# Editing a minibinder against a Thermococcus HEPN protein

The target was a HEPN AbiU2-like domain-containing protein from an unclassified Thermococcus.

Target sequence, possibly a single domain: MIVEKQLLRMYIYELHLQARFAQYAYNQMIRSLCGLLNLSPQDDSALKETLRLEVFYNAHSFLTHVANISKILAPDKGRKRKEILEELGLLEKELEIHKARRLRNHLEHYDERLEKWFGESKAHNYADMNIMPRSAIVGIDPKDFLRNLDPETLHFMFQAEDYDLQKLKAEVDLIKERCEAWFYREDTKWIAR

Starting minibinder sequence: MFEEMAERVRKLFAKYGMEPEIKKLADDEAQVVWGPSLRVEVLAKYIDESLEDLDKILEKLSR

Computed backbone of the complex, before any changes:
């Protein structure tokens, strides 16, 4: 399908904006995580809880914006907007960002996930918003661990599923750069020739 | 019920030199927090299963 030139430009504007939103959220997540990990055991419990909430709020915001980028590039499962991908030089690249849509769907249907968890869990450990290495939960039913962030690898885990936030961030950065290169080419078309 | 469950949780954490924050959520439910790493809510009905899982977790966190 040939995408109208105006629509193509609007998609690239939106990709660029979503990438900037994702970068902001990722950076705030890292700031809050570092702040939380540098607190002593004697520090105020309310401060610890606030920083924990900020970590997961910003991780969720990051993943939401990554999923929005994915939806523009691949609106249906397995179907891609090839013209956009060609313009950005991404047609042949296998993008990790498309996996983020699965995680976002889990978070959007959290009520269903909780009901399923309750029926299936043996220990009924409600373990959410933990910051532990993946190795700490090996050998335990992963379904009891809802949101977990590995502080060493920055893998975000939801039950048995695992998402490499550093790799997602690198793809966001690449997409942002490709959008900016596209703007430069379009802005200078007029001037250069 | 909470008091007995909380004492069992404290004993488990003490095995690893750890002291958790334990908050009563209900007569049969507690929130257990240790540092930034661990936040879990447990039920008295399933406390034996919970302690088995926590023991594995704490062993790995204590390394």
């Amino acid at each position: 399908m040939i995408v109208e030139k105006q629509l193509l430009r609007m998609y690239i504007y939106e990709l660029h904006l979503q990438a900037r939103f994702a970068q902001y959220a990722y950076n705030q997540m890292i700031r809050s995580l570092c702040g939380l990990l540098n607190l002593s055991p004697q520090d105020d419990s309310a401060l610890k809880e606030t920083l924990r909430l900020e970590v997961f709020y910003n991780a969720h915001s990051f993943l939401t914006h990554v999923a929005n980028i994915s939806k523009i590039l691949a609106p249906d499962k397995g179907r891609k907007r090839k013209e956009i991908l060609e313009e950005l030089g991404l047609l042949e690249k296998e993008l990790e960002i498309h996996k983020a849509r699965r995680l976002r769907n889990h978070l959007e249907h959290y009520d269903e996930r909780l009901e399923k968890w309750f029926g299936e869990s043996k220990a009924h450990n409600y373990a959410d918003m933990n910051i532990m290495p993946r190795s700490a939960i090996v050998g335990i039913d992963p379904k009891d661990f809802l949101r977990n962030l590995d502080p060493e690898t920055l893998h975000f885990m939801f039950q048995a599923e695992d998402y490499d936030l550093q790799k997602l961030k690198a793809e966001v950065d690449l997409i942002k750069e490709r959008c900016e290169a596209w703007f430069y080419r379009e802005d200078t078309k007029w001037i250069a020739r | 019920m909470f008091e007995e469950m909380a004492e069992r949780v404290r004993k488990l954490f003490a095995k690893y030199g750890m002291e958790p924050e334990i908050k009563k959520l209900a007569d049969d439910e507690a929130q257990v927090v240790w540092g930034p790493s661990l936040r879990v809510e447990v039920l008295a009905k399933y406390i034996d299963e919970s302690l088995e899982d926590l023991d594995k977790i704490l062993e790995k966190l204590s390394r």

All structures were computer models, and every effect on binding was predicted from them rather than measured.

## The binder's strands and the loop around Ser37

The first variant was p.Glu21Leu/p.Arg39Lys/p.Val40Ile. In the starting binder, Glu21 formed a salt bridge with target Lys48, Arg39 lay against target Arg52 and made a backbone hydrogen bond to target Asn130, and Val40 rested on target Asn125 and Ala127. The variant was predicted to bind far worse than the baseline, meaning the best design so far. It had no reliable bound pose, so the contacts could not show which edit mattered.

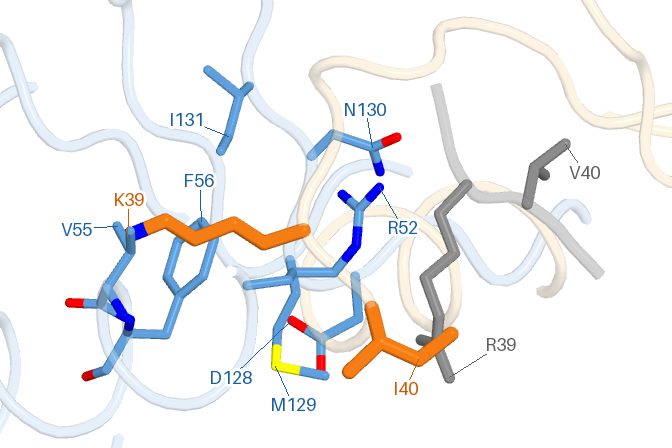
Edits p.Arg39Lys/p.Val40Ile overlaid on the baseline pose near target Arg52 and Asn130, with old side chains gray, new ones orange and target residues blue. Only one of the repeated predictions is pictured each time, with dashes for its possible hydrogen bonds; the text goes by what most predictions agree on, which may be fewer bonds.

In p.Glu21Arg/p.Leu38Ser, the binder's partner for target Lys48 reversed its charge, and a small polar residue replaced the leucine touching target Met132. The predicted effect was strongly negative, with no dependable pose. Charge repulsion or lost hydrophobic contact might have contributed.

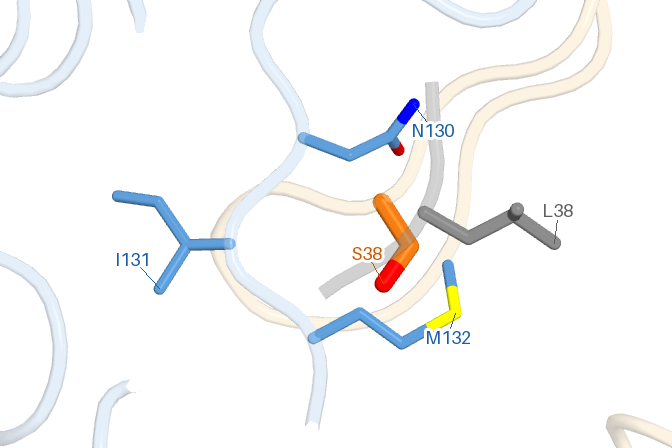
The p.Leu38Ser edit beside target Asn130, Ile131 and Met132.

Next came p.Ser37Leu/p.Ser50Asn/p.Leu61Phe. Binder Ser37 paired backbones with target Ile131, Ser50 hydrogen-bonded to target Ala123 and Asn125, and Leu61 leaned on target Met132 and Ala136. This variant was also predicted to bind far worse, and its placement was uncertain. Every edit enlarged a side chain, making crowding a possible cause.

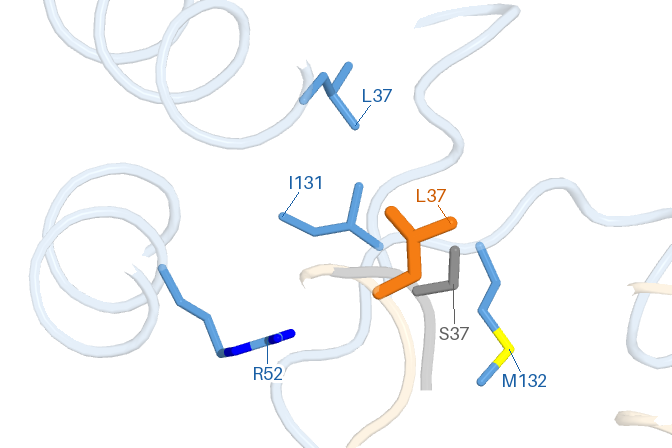
Binder edit p.Ser37Leu with target Leu37, Arg52, Ile131 and Met132.

## The second helix and the neighboring strand

The variant p.Glu49Arg/p.Lys60Arg altered the binder's second helix, where Glu49 touched target Ala123, while Lys60 contacted target Ala136 and hydrogen-bonded to the backbone of target Val138. It was predicted to bind better, and both edits entered the baseline.

Binder Arg49 now reached target Lys122 as well as Ala123, and Arg60 added a hydrogen bond to the backbone of target Ala136. Arginine's length and multiple hydrogen-bond donors plausibly suited this surface, though neither edit was tested alone. Elsewhere, binder Glu21 lost its salt bridge and Leu43 lost touch with target His124.

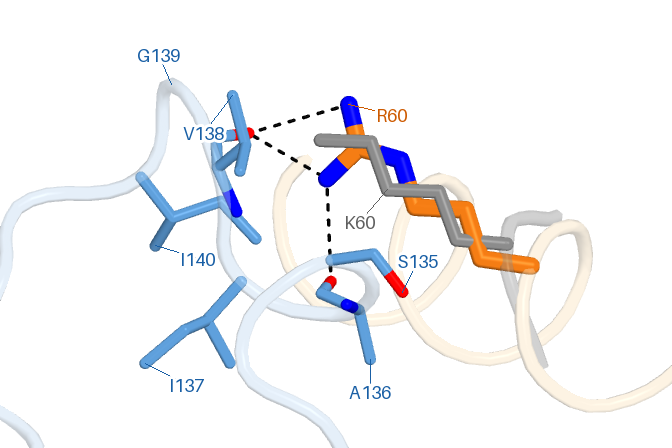
The p.Lys60Arg edit alongside target Ser135 through Ile140.

With p.Ser37Thr/p.Ile57Arg, the edits fell on the loop serine bonded to target Ile131 and the helix isoleucine seated against target Ile140 and Phe145. The predicted effect was large and negative. No trustworthy pose emerged, but placing a charge against those hydrophobic side chains was a likely liability.

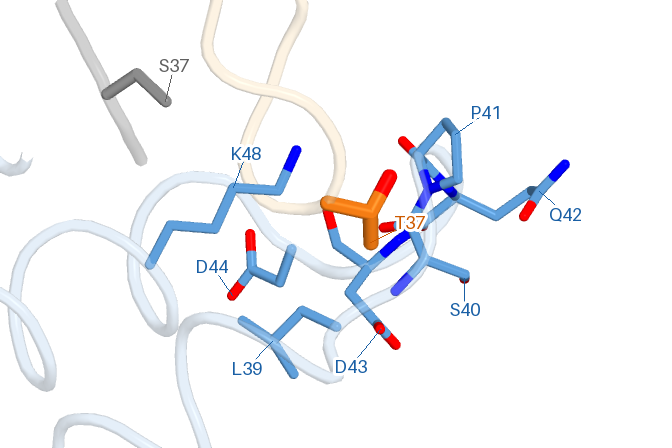
The p.Ser37Thr edit overlaid on the baseline pose, with target Leu39 through Asp44 and Lys48.

The pair p.Val40Asn/p.Arg49Thr put a polar amide where valine met target Asn125 and Ala127, and shortened the residue lying along target Lys122 and Ala123. The binder was predicted to bind much worse and could not be placed reliably. Either edit may have removed useful packing.

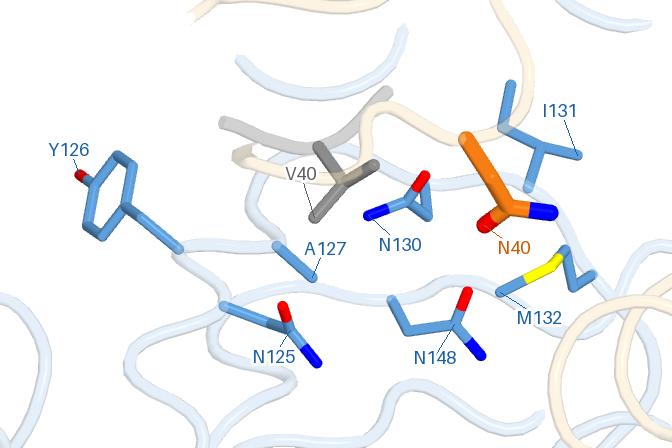
The p.Val40Asn edit on the baseline pose, near target Asn125, Tyr126 and Ala127.

In p.Val40Phe/p.Tyr46Ser/p.Ser50Lys, all the edits faced one target loop. Binder Val40 had contacted that loop's Asn125 and Ala127, Tyr46 had covered its Ala123 and His124, and Ser50 had hydrogen-bonded to its Asn125. The predicted effect was strongly negative.

Binder Ser46 found hydrogen bonds to target Ala123 and Asn125, but Phe40 retained only the contact with target Ala127. Lys50 touched target Asn125 without bonding to it, and binder Asp53 lost its hydrogen bond to the same residue. The larger side chains at 40 and 50 may have disturbed a close fit around this asparagine.

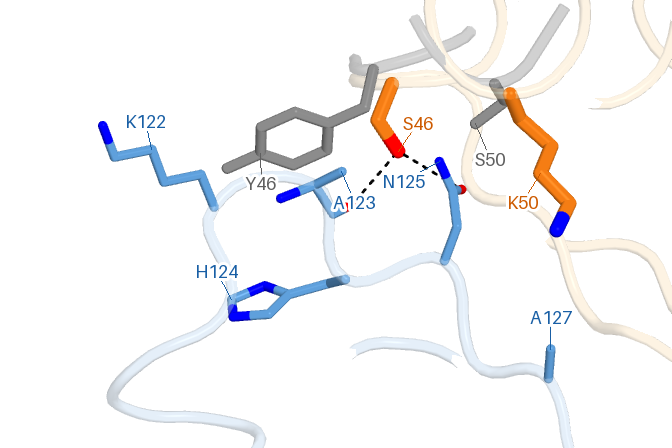
Edits p.Tyr46Ser/p.Ser50Lys facing target Lys122 through Asn125 and Ala127.

The next variant was p.Glu29Thr/p.Arg39Ser/p.Asp53Ser. Binder Glu29 had no consistent target partner, whereas Arg39 now formed a salt bridge with target Glu49 besides its earlier contacts. Binder Asp53 hydrogen-bonded to target Asn125, touched target Ile140 and sat near target Asp144. The variant was predicted to bind far worse, without a credible pose. Losing the arginine's reach and charge was one plausible cause.

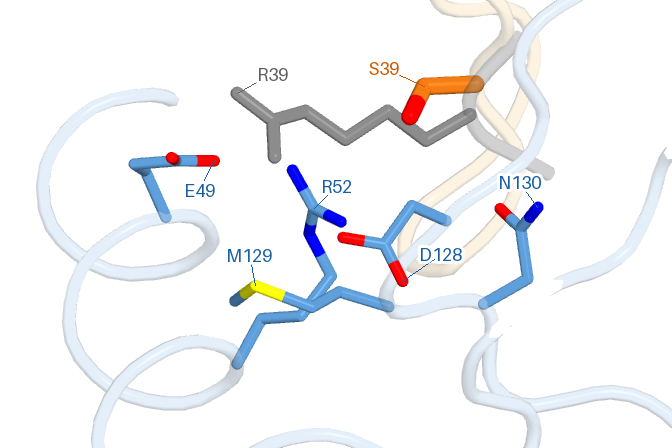
The p.Arg39Ser edit with target Glu49, Arg52 and Asp128 through Asn130.

## Along the third strand and out to the helix tip

For p.Val33Ile/p.Pro36Arg/p.Glu41Asp, the old Val33 only grazed target Arg52. Binder Pro36 nestled against target Leu36 and Leu37 and made a backbone hydrogen bond to target Arg52, while Glu41 lay against target Tyr126 and paired with its backbone. The predicted effect was very negative. The pose was too uncertain to explain why, although arginine might have been repelled by target Arg52.

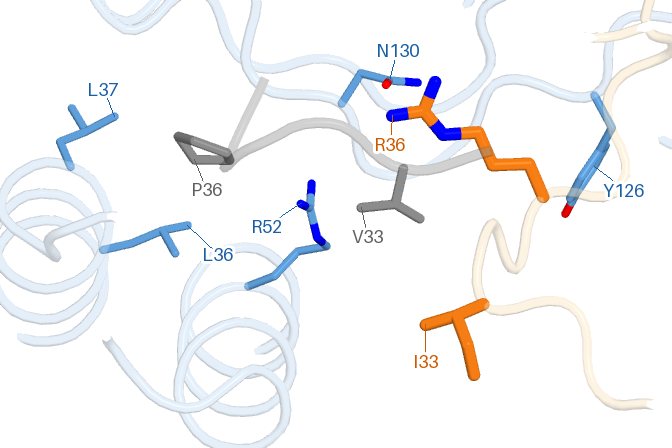
Edits p.Val33Ile/p.Pro36Arg overlaid on the baseline pose, with target Leu36, Leu37 and Arg52.

The variant p.Val42Phe/p.Arg60Glu enlarged a valine that brushed target His124 and Asn125, and reversed the charge of the arginine bonded to the backbones of target Ala136 and Val138. It was predicted to bind about as well as the baseline and was not kept. Phe42 settled against target Asn125, Glu60 hydrogen-bonded to target Ser135, and binder Lys56 gained a bond to the backbone of target Gly139. These contacts may have offset the losses.

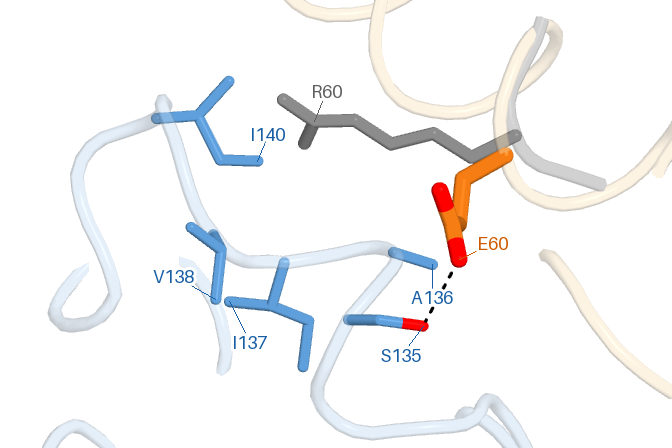
The p.Arg60Glu edit near target Ser135, Ala136 and Val138.

In p.Val40Phe/p.Arg60His/p.Leu61Ala, the same backbone-bonding arginine was replaced, along with the valine on target Asn125 and Ala127 and the leucine on target Met132 and Ala136. This combination was predicted to bind far worse, and no convincing complex formed. Excess bulk on the strand or shorter reach at the helix tip could have been responsible.

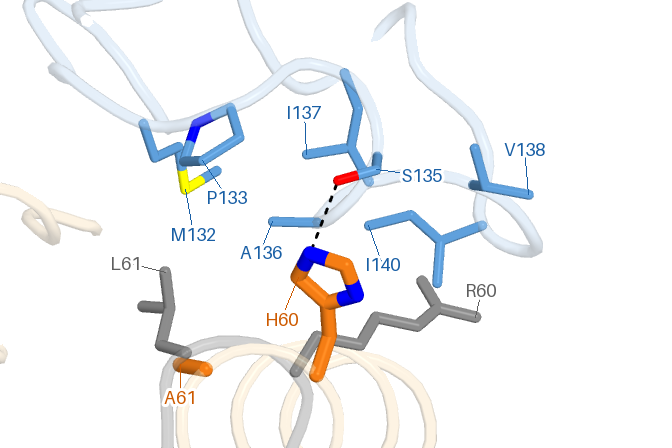
Edits p.Arg60His/p.Leu61Ala beside target Met132, Ala136 and Val138.

The edits p.Val40Thr/p.Ser50Phe both bordered target Asn125, which the valine touched and the serine hydrogen-bonded. The predicted effect was negative. Thr40 gained a bond to the backbone of target Tyr126, but binder positions 50 and 53 lost theirs to target Asn125, and Ser37 lost its backbone pairing with target Ile131. Again, a large residue at 50 seemed to fit poorly, though threonine could have shared the blame.

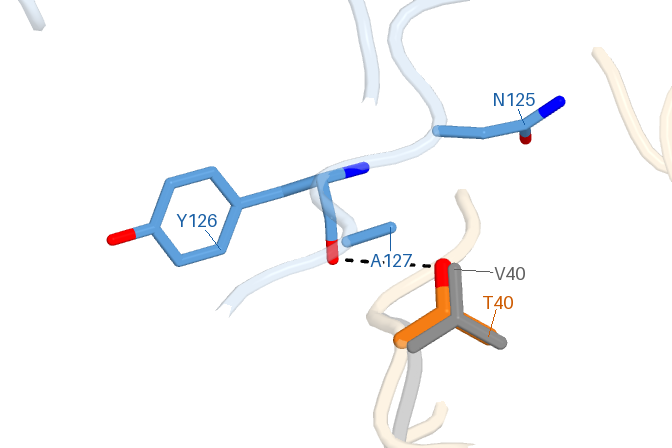
The p.Val40Thr edit against target Asn125, Tyr126 and Ala127.

## Around target Tyr126 and the binder's loop

The variant p.Glu21Ile/p.Pro36Ala/p.Glu41Leu replaced a glutamate now hydrogen-bonded to target Ser45, the proline on target Leu36 and Leu37, and the glutamate paired with target Tyr126. The predicted effect was roughly neutral, leaving the baseline unchanged. Ile21 scarcely reached target Ser45 and Ala36 lost target Leu37, but Leu41 preserved both the packing and the backbone bond with target Tyr126. That pairing apparently did not need an acidic side chain.

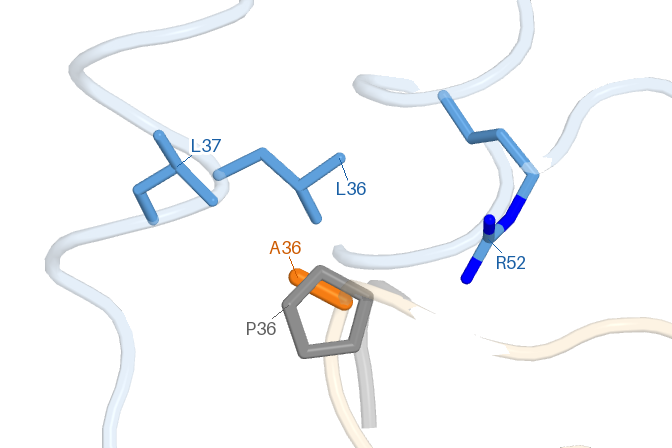
Binder edit p.Pro36Ala with target Leu36, Leu37 and Arg52.

Then came p.Ser37Thr/p.Glu41Ile/p.Asp53Ser. Binder Ser37 and Glu41 had paired with the backbones of target Ile131 and Tyr126, respectively, while Asp53 had contacted target Asn125 and Ile140 close to the negative charge of target Asp144. The variant was predicted to bind better and became the baseline.

Both backbone pairings survived, Thr37 added contact with target Met132, and Ser53 hydrogen-bonded to target Asp141. Binder Glu21 also regained its salt bridge, although Leu61 lost contact with target Met132. Threonine and isoleucine branch near the backbone and favor extended conformations, which may have steadied the pairing, while serine probably eased charge repulsion. The edits p.Ser37Thr and p.Asp53Ser had each appeared in a variant predicted to bind far worse, suggesting that their companions drove those earlier results.

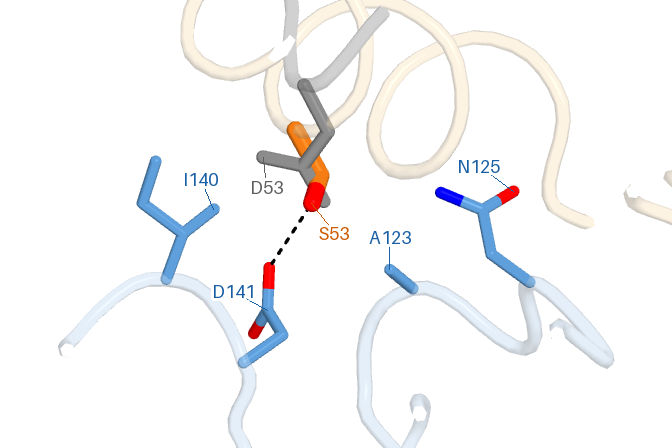
The p.Asp53Ser edit among target Ala123, Asn125, Ile140 and Asp141.

In p.Val33Tyr/p.Pro36Asn/p.Leu38Phe, the old Val33 made only glancing contact with target Arg52, as Leu38 by now did with target Asn130 and Met132. Pro36 still rested on target Leu36 and Leu37. The predicted effect was positive, and all three edits were carried forward.

Tyr33 lay against target Glu49, and Phe38 reached target Met132 and Phe145. Asn36 hydrogen-bonded to target Lys48 and to the backbones of target Leu36 and Leu39, while keeping the backbone bond to target Arg52. Binder Glu21 lost its salt bridge again, but Arg39 gained one with target Glu49. The rings likely filled underused space, and the amide offered bonds that proline's side chain could not, but the individual contributions remained unresolved.

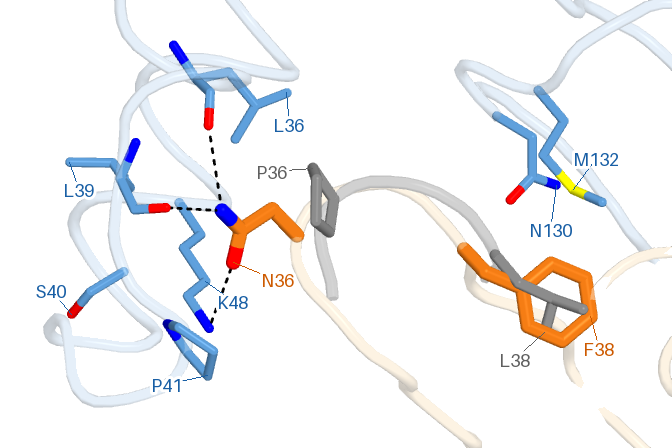
Edits p.Pro36Asn/p.Leu38Phe with target Leu36, Leu39, Lys48 and Met132.

## The strand and helix near target Asp141

The variant p.Ile41Val/p.Ser53Asn/p.Leu61Lys changed the isoleucine on target Tyr126, the serine bonded to target Asp141 and the leucine that was back against target Met132 and Ala136. It was predicted to bind worse. The new residues kept all those partners, so their own contacts did not explain the result. Elsewhere, binder Phe38 lost target Phe145, and Ser50's backbone and Leu54 lost contact with target Asn125, perhaps reflecting a shift in the overall fit.

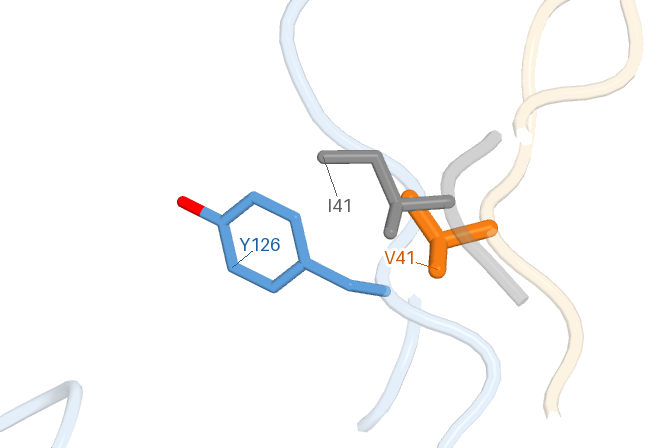
The p.Ile41Val edit beside target Tyr126.

In p.Tyr33Glu/p.Arg39Pro/p.Arg49Glu, the outgoing Tyr33 touched target Glu49. Binder Arg39 formed a salt bridge with that same glutamate and hydrogen-bonded to target Asp128 and Asn130, while binder Arg49 lay along target Lys122 and Ala123 and formed a salt bridge with target Asp141. The predicted effect was strongly negative, and no reliable pose remained. The new acids may have been repelled by the target's, and proline, lacking a backbone NH, may have disrupted the strand.

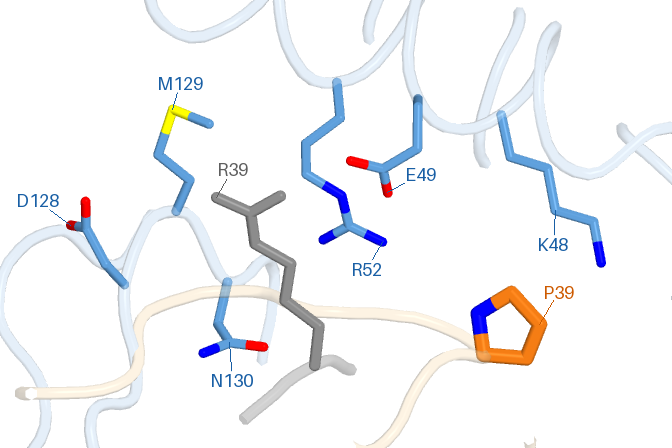
The p.Arg39Pro edit overlaid on the baseline pose, near target Glu49, Arg52, Asp128 and Asn130.

## The whole interface

The best design carried p.Val33Tyr/p.Pro36Asn/p.Ser37Thr/p.Leu38Phe/p.Glu41Ile/p.Glu49Arg/p.Asp53Ser/p.Lys60Arg. It was predicted to bind far better than the start, with a confidently modelled interface.

Final sequence: MFEEMAERVRKLFAKYGMEPEIKKLADDEAQVYWGNTFRVIVLAKYIDRSLESLDKILERLSR

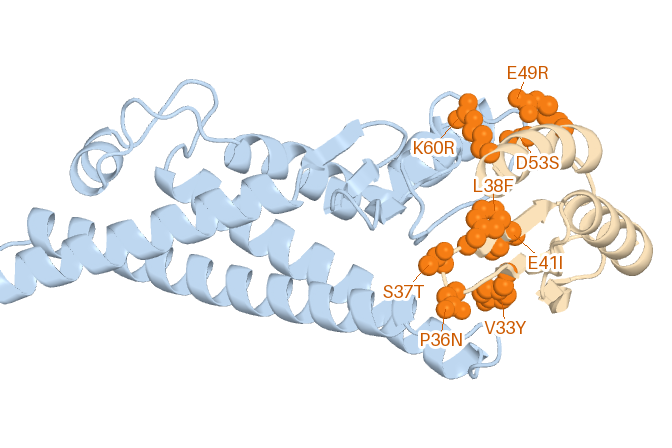
The final complex, with the target pale blue, the binder pale orange and side chains changed from the start as orange spheres.

Because edits always came in groups, the preferences at single positions were inferences. The predictions favored an extended binder segment paired with the backbones of target Ile131 and Tyr126, with branched Thr37 and Ile41 at those points. Between them, aromatic Phe38 covered target Met132 and Phe145, Arg39 reached target Glu49, and compact Val40 fitted against target Asn125 and Ala127. Nearby, a hydrogen-bonding amide at binder position 36 and an aromatic ring at 33 broadened the interface.

On the binder's helix, the predictions favored small, neutral serines at 50 and 53, facing target Asn125 and Asp141. They also favored hydrophobic Ile57 against target Ile140 and Phe145, and Leu61 against target Met132 and Ala136. Arginine suited binder positions 49 and 60, although 60, like 21, appeared to tolerate some change.

The choices to avoid, judging by variants predicted to bind worse, were replacing binder Arg39 or Val40, even conservatively, enlarging Ser50, putting charge at 57 or 61, and pointing acidic side chains toward the target's Glu49, Asp141 or Asp144.